Designing a minibinder against a bacterial 2Fe-2S ferredoxin-type domain-containing protein

Target sequence: MFKVVIDPQGLEARLLPGSCLTELEFELYGQESVSFGCKVGACGACVVEVVEGLANLGIKGCDEQRFLETLGYSRETFRLACQCHLNGAVRIRAVSSLHE

Starting binder, 69 residues: SEDEEENPEDRFIRRYVRKIRRHIRRAIRQGDRRTLRQLRKVLRIFLRKVRSRRLKRRIRRIIRMIRRN

Modelled complex:
């Protein structure tokens, strides 16, 4: 299993190798962690910033990058959590707002 | 062909709109207001960037459909 740490709360979950980060919804049920919506990379509810372990979340495709840039999240450290599959330990923080 | 040229940004947005239609319909059926609210916000951002009038009209129709549900 690989550890996922969610800042700033320091929440911890352990997921099987290859798990989609949507599994956090079940592992951390009832706790504020990462929000999910469409789960197909179209709505931006699950935007996270990767603090550590970016390489452990699989490849960010061109459409994901372009979508994130359009929403204002252009740094390589931004990911849609619903498009990530876990291949090592990571530390992330939710960036959940399409304010204004 | 003598079709209108589509700039790369409009092409990306058109593909996005085509891809998400089934996900919009599913969210409506399920009463998933969070997803619909987020999709509407994304579509409003895309509406400001799109140059094609036809694509703008399509996006506006989808936004209206979401708002009614």
């Amino acid at each position: 299993m690989f550890k996922v740490v969610i800042d700033p709360q320091g929440l911890e979950a352990r997921l099987l190798p290859g798990s989609c980060l949507t599994e956090l919804e079940f592992e951390l049920y009832g706790q504020e962690s990462v929000s999910f919506g469409c789960k197909v990379g179209a709505c931006g509810a699950c935007v996270v910033e990767v603090v550590e372990g970016l390489a452990n979340l699989g490849i960010k495709g061109c459409d994901e990058q372009r979508f994130l840039e359009t929403l204002g999240y252009s740094r390589e450290t931004f990911r849609l959590a619903c498009q990530c599959h876990l291949n090592g330990a990571v530390r992330i923080r939710a960036v959940s707002s399409l304010h204004e | 062909s003598e079709d209108e040229e589509e700039n790369p940004e409009d092409r990306f947005i058109r593909r996005y709109v085509r891809k998400i239609r089934r996900h919009i319909r599913r969210a409506i059926r399920q009463g998933d207001r969070r997803t619909l609210r987020q999709l509407r916000k994304v579509l409003r951002i895309f509406l400001r960037k799109v140059r094609s009038r036809r694509l703008k009209r399509r996006i506006r129709r989808i936004i209206r459909m979401i708002r009614r549900n």

The site on this ferredoxin-type target had two main parts. A loop from Ser35 to Ala45, rich in glycine and cysteine, offered small side chains and accessible backbone, while a helix presented Asp63, Arg66, Phe67, Thr70 and Leu71. Target Leu98 and His99 lay at the edge, and the binder approached with its first two helices. All structures and binding effects described here came from a prediction model, and none from an experiment. Each trial mutated the incumbent, meaning the best design up to that point.

1. Tyr16→His in helix 1 and Val42→Thr in helix 2 were predicted to improve binding, and both were kept. Like the tyrosine, His16 hydrogen-bonded to the backbone of target Ala42 and lay against target Phe67. Thr42 retained valine's contact with Phe67 and added a hydrogen bond to the backbone of target Cys43, while binder Lys19 reached target Ala42. A hydroxyl on a valine-sized side chain plausibly suited the loop, although neither mutation was tested alone.

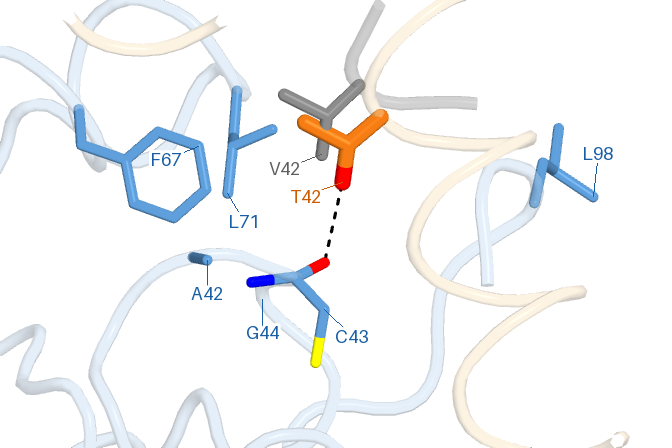
Val42→Thr near target Cys43 and Phe67, with the old side chain gray, the new one orange and target residues blue. Here and below, any dashes link polar atoms that lie close in one sampled model; the discussion ignores those that don't recur across predictions.

2. His16→Thr, His23→Glu and Thr35→Tyr together were predicted to impair binding severely. Thr16 lost the hydrogen bond to target Ala42, and binder Leu39 also lost touch with that alanine. Glu23 added contact with target Cys38, and Tyr35 shifted its backbone hydrogen bond from target Gly37 to Cys38. The large ring may have disturbed how the binder sat on the loop.

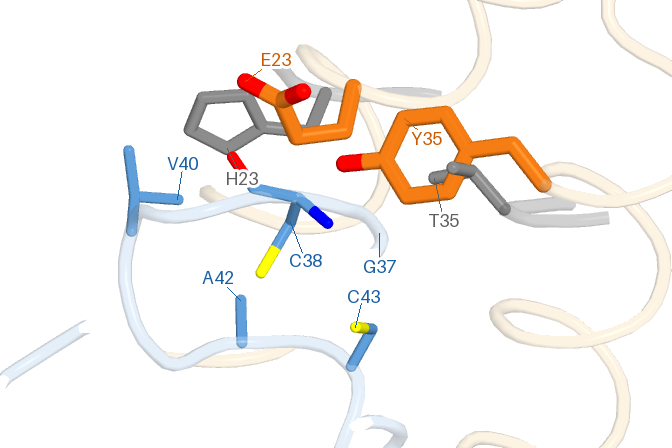
Thr35→Tyr and His23→Glu beside target Gly37, Cys38, Val40 and Cys43.

3. With His16→Asp and Lys41→Ser, predicted binding was greatly impaired. The binder could no longer be placed reliably, so there were no new contacts to interpret. His16 had rested against target Ala42 and Phe67, and Lys41 against target His99. Burying a carboxylate beside the alanine and phenylalanine would probably be costly.

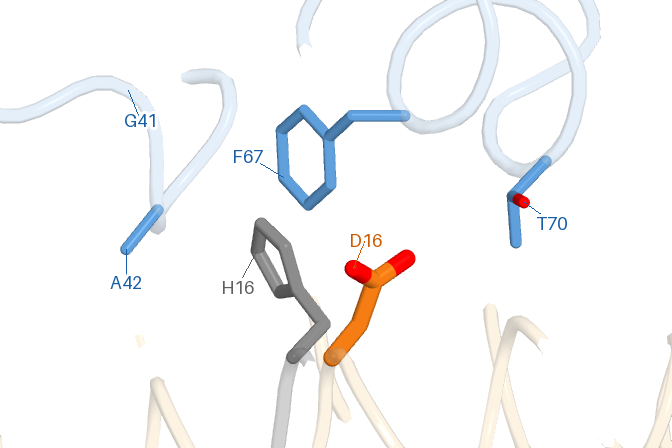
His16→Asp with target Gly41, Ala42 and Phe67.

4. Ile20→Leu in helix 1 and Leu39→Met in helix 2 were predicted to impair binding. Leu20 kept target Ala42 and added Cys43, whereas Met39 traded target Ala42 for Cys38. Binder Thr35 lost its own contact with Cys38 and its hydrogen bond to target Gly37, suggesting that even conservative swaps could unsettle a neighbor.

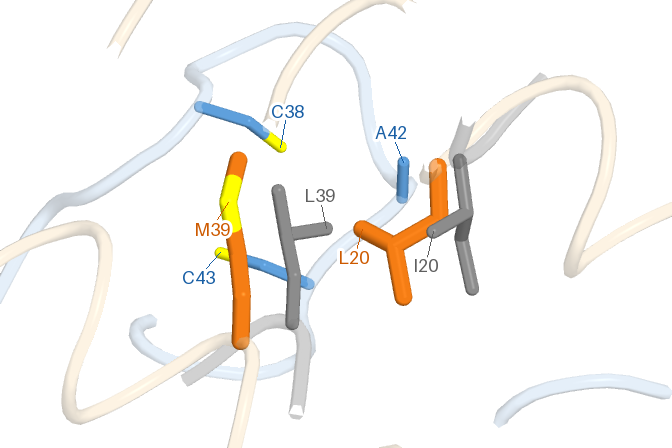
Leu39→Met and Ile20→Leu around target Cys38, Ala42 and Cys43.

5. Pairing Thr35→Phe with Lys41→His, both in helix 2, sharply impaired predicted binding. Phe35 reached target Cys43 but could not make threonine's hydrogen bond to target Gly37, and His41 let go of target His99. Target Ala42 lost its hydrogen bond with binder His16 and its contact with binder Leu39. Those losses echoed trial 2, hinting that a ring at binder position 35 pushed the loop out of position.

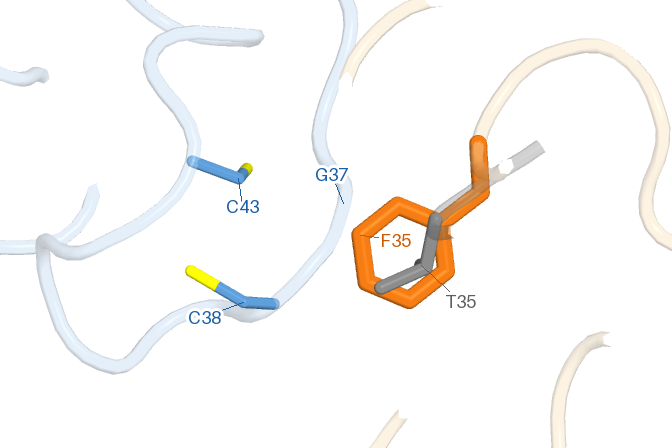
Thr35→Phe next to target Gly37, Cys38 and Cys43.

6. Ile13→Arg and Leu39→Asn were predicted to impair binding heavily. In helix 1, Arg13 only grazed target Thr70, where isoleucine had made solid contact. Asn39 lost target Ala42 and hardly reached Cys43, and binder Thr35 came away from the loop. Both mutations put polar groups where nonpolar packing had been, a likely source of the penalty.

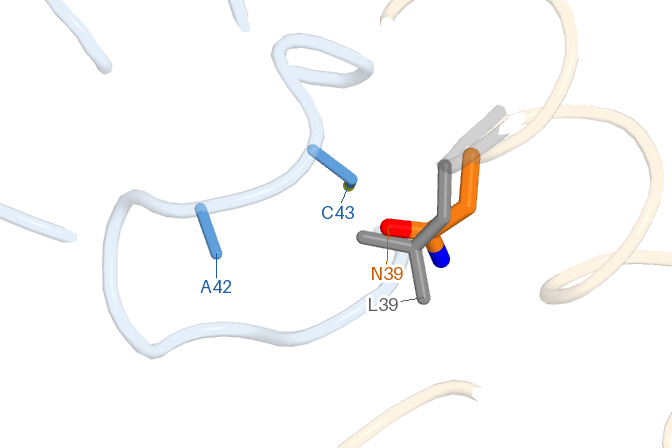
Leu39→Asn facing target Ala42 and Cys43.

7. For Phe12→Glu with Lys49→Tyr, the prediction was much weaker binding. No trustworthy arrangement of the complex emerged. Phe12 in helix 1 had covered target Asp63, Arg66 and Phe67, while Lys49 in helix 2 had met target Thr70. Glutamate removed an aromatic surface and may also have been repelled by Asp63.

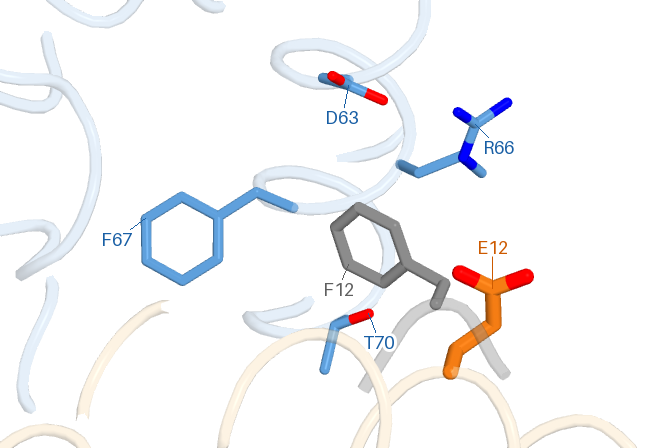
Phe12→Glu with target Asp63, Arg66 and Phe67.

8. His16→Thr and Leu39→Phe left predicted binding about the same, so the incumbent stayed. Phe39 kept leucine's contacts with target Ala42 and Cys43 and extended to Cys38, but binder positions 16 and 42 lost their hydrogen bonds to the loop. Broader packing may have offset those losses. Evidently the His16 bond was not indispensable in every setting.

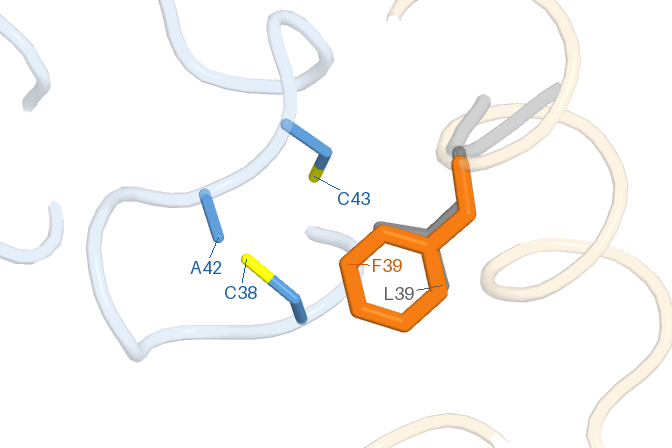
Leu39→Phe alongside target Cys38, Ala42 and Cys43.

9. The combination of Phe12→Leu, Arg26→Lys and Leu39→Phe was predicted to impair binding severely. Leu12 held target Arg66 but lost Asp63 and Phe67, and Lys26 in helix 1 gave up a faint contact with target Cys38. Because Phe39 made the same contacts as in trial 8, suspicion fell mainly on the smaller side chain at binder position 12.

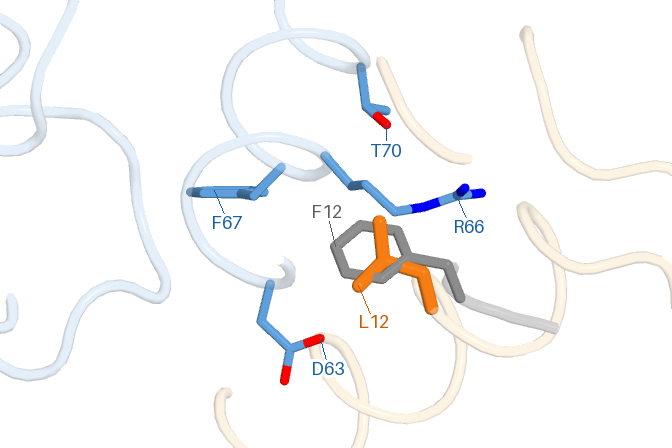
Phe12→Leu opposite target Asp63, Arg66 and Phe67.

10. Glu9→Leu and Leu39→Phe were predicted to improve binding, and both entered the incumbent. Phe39 again spanned target Cys38, Ala42 and Cys43, this time with binder Phe12 and His16 in place, although binder Lys19 lost target Ala42. Leu9 in helix 1 merely brushed target Thr70, as glutamate had, along with Arg66. The contacts pointed toward Phe39 as the cause, but Leu9 may have contributed.

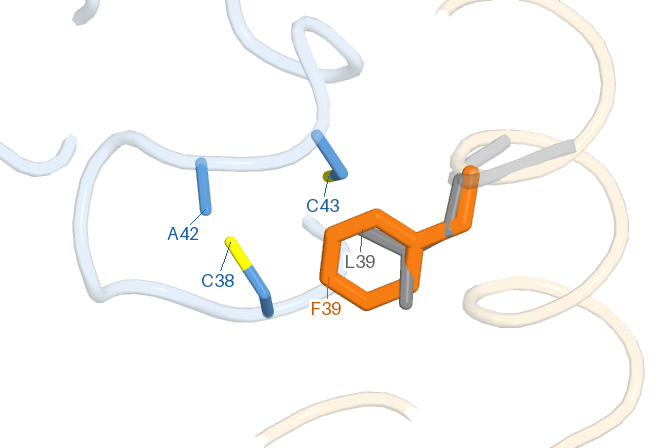
Leu39→Phe at the target loop residues Cys38, Ala42 and Cys43.

11. Adding hydroxyls through Phe12→Tyr and Phe39→Tyr impaired predicted binding. Tyr12 exchanged packing against target Phe67 for a hydrogen bond to its backbone and a contact with target Thr70. Tyr39 kept the same partners as before. The new bond perhaps failed to repay the lost packing and the cost of taking hydroxyls out of water.

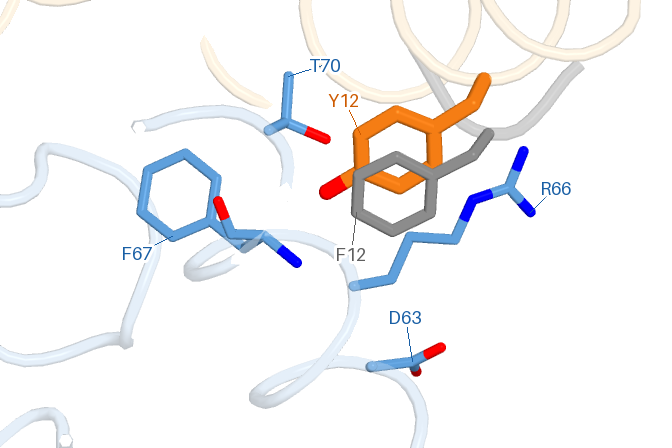
Phe12→Tyr near target Arg66, Phe67 and Thr70.

12. His23→Glu, Arg40→Glu and Ile62→Leu, one in each helix, were predicted to improve binding and were carried forward. Glu23 lay against target Val40 just as histidine had, and the other two positions had no lasting contact before or after. Binder Lys19 regained target Ala42, while binder Thr35 lost its hydrogen bond to target Gly37. These contacts did not explain the gain; reduced repulsion within the very positive binder was one possibility.

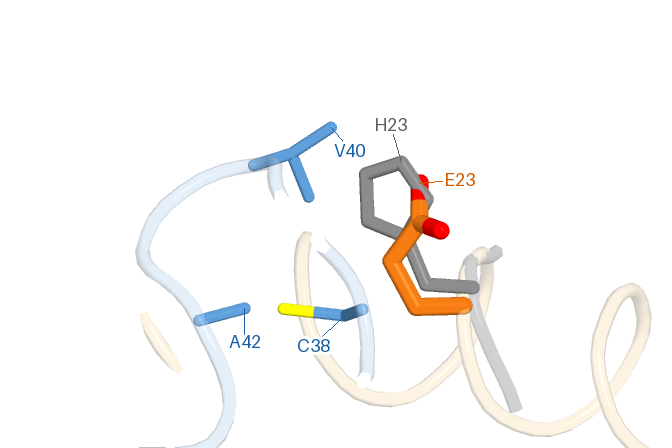
His23→Glu with target Cys38, Val40 and Ala42.

13. Predicted binding fell steeply with His16→Gln and Gln38→Asp. Gln16 lost target Ala42, hydrogen bond included, and scarcely met target Phe67. In helix 2, the shorter Asp38 kept target Cys43 and Ala45 but lost Gly44. Both helices thus seemed to loosen their hold on the loop at once.

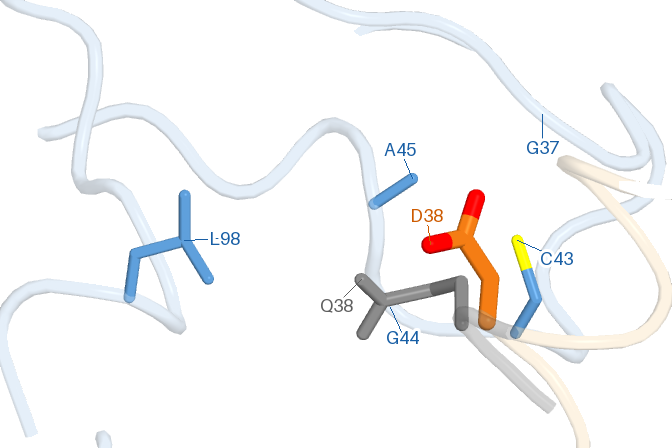
Gln38→Asp beside target Cys43, Gly44 and Ala45.

14. Leu9→Tyr and Lys41→Leu were predicted to impair binding. Binder position 9 skimmed target Thr70 with either side chain, and position 41 lost only a marginal contact with target His99. Such small differences left the result unexplained.

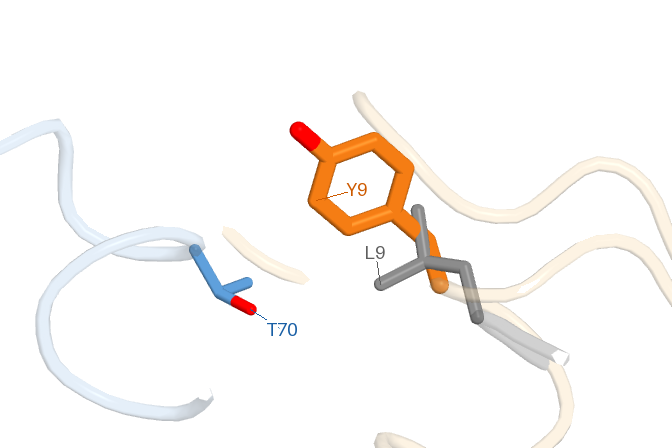
Leu9→Tyr near target Thr70.

15. Phe46→Leu in helix 2 and Val50→Ala in the following loop made no appreciable difference to predicted binding and were not kept. Leu46 lost target Phe67 and retained only a light touch on Thr70, while position 50 stayed off the interface. Binder Lys19 picked up target Val40. The Phe46 ring apparently mattered less than its contacts suggested.

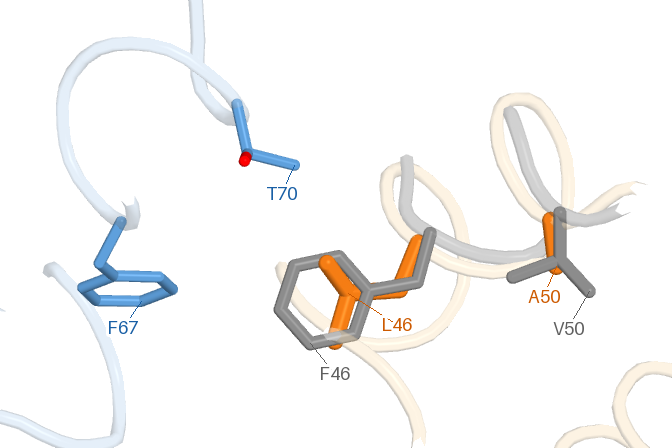
Phe46→Leu and Val50→Ala with target Phe67 and Thr70.

16. After Ile24→Val, Gln30→Arg and Arg34→Lys, predicted binding was essentially unchanged, and the incumbent stood. The first two, in helix 1, remained clear of the target. In helix 2, Lys34 replaced a weak contact with target Ser35 by a hydrogen bond to the backbone of target Phe36, and binder Lys19 again reached target Val40. A bond at the rim may have gained little because water competes well there.

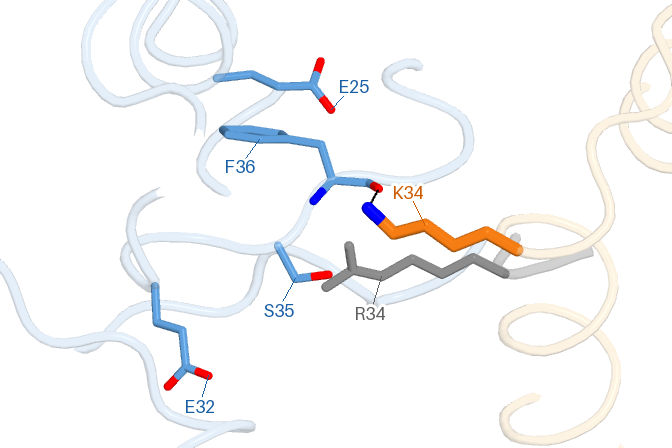
Arg34→Lys next to target Ser35 and Phe36.

17. Leu9→Phe with Phe12→Leu was predicted to impair binding. Phe9 made fuller contact with target Thr70, but Leu12 lost target Phe67, as in trial 9. Packing also disappeared between binder His16 and target Ala42, and between binder Ile45 and target Leu71. A ring one helical turn away seemingly could not stand in for Phe12.

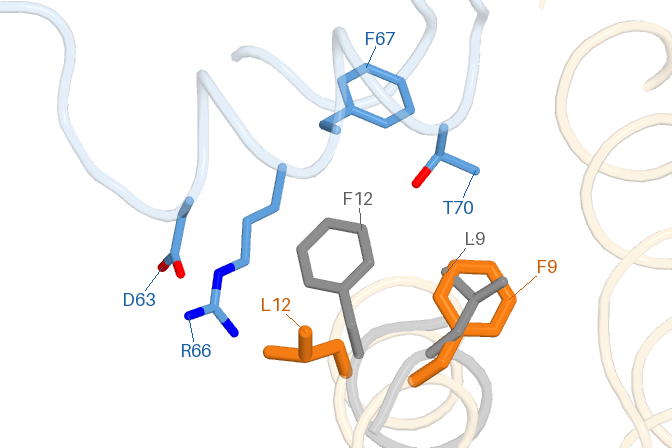
Phe12→Leu and Leu9→Phe opposite target Arg66, Phe67 and Thr70.

18. Gln38→Ser, Lys41→Arg and Phe46→Leu were predicted to leave binding much as it was, and none was adopted. Ser38 kept target Cys43 but lost Gly44 and Ala45, Arg41 lost the slight contact with target His99, and Leu46 again gave up target Phe67. Binder Lys19 gained target Val40. These helix 2 positions appeared to allow some variation.

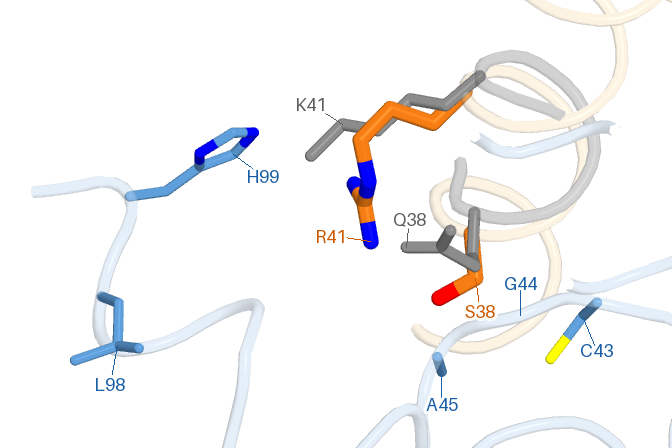
Gln38→Ser and Lys41→Arg with target Cys43, Gly44, Ala45 and His99.

The best design overall came from trial 12 and was predicted to bind far better than the start. It carried Tyr16→His and Val42→Thr from trial 1, Glu9→Leu and Leu39→Phe from trial 10, and finally His23→Glu, Arg40→Glu and Ile62→Leu.

Final sequence: SEDEEENPLDRFIRRHVRKIRREIRRAIRQGDRRTLRQFEKTLRIFLRKVRSRRLKRRIRRLIRMIRRN

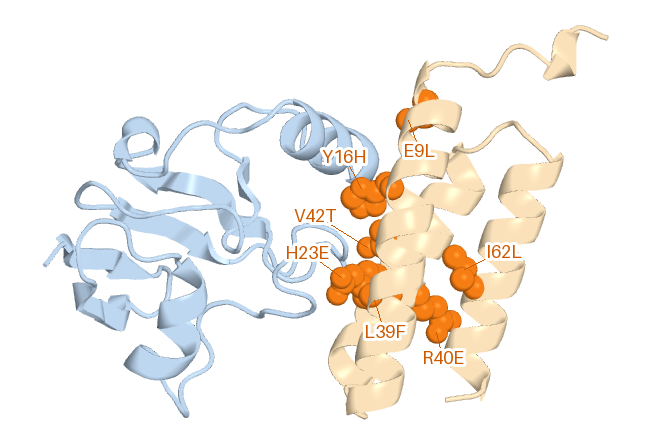
The whole final complex, with the target pale blue, the binder pale orange and side chains that differ from the start as orange spheres.

Since mutations always came in groups, preferences at single positions remain inferences. Against the target helix, the predictions favored phenylalanine at binder position 12, lying across target Arg66 and Phe67, with binder Arg15 forming a salt bridge to target Asp63. Binder Ile45, Phe46 and Lys49 completed that face, and leucine was tolerated at 46.

Against the target loop, the predictions favored nonpolar packing combined with hydrogen bonds to backbone. That meant a small threonine at binder position 35, phenylalanine at 39 across target Cys38, Ala42 and Cys43, histidine at 16 bonding to target Ala42, and threonine at 42 bonding to target Cys43. Binder position 38 accepted neutral glutamine or serine. The binder changes to avoid, judging by the company they kept in designs with weaker predicted binding, were glutamate, leucine or tyrosine at 12, aspartate or glutamine at 16, aromatic rings at 35, aspartate at 38, and methionine, asparagine or tyrosine at 39.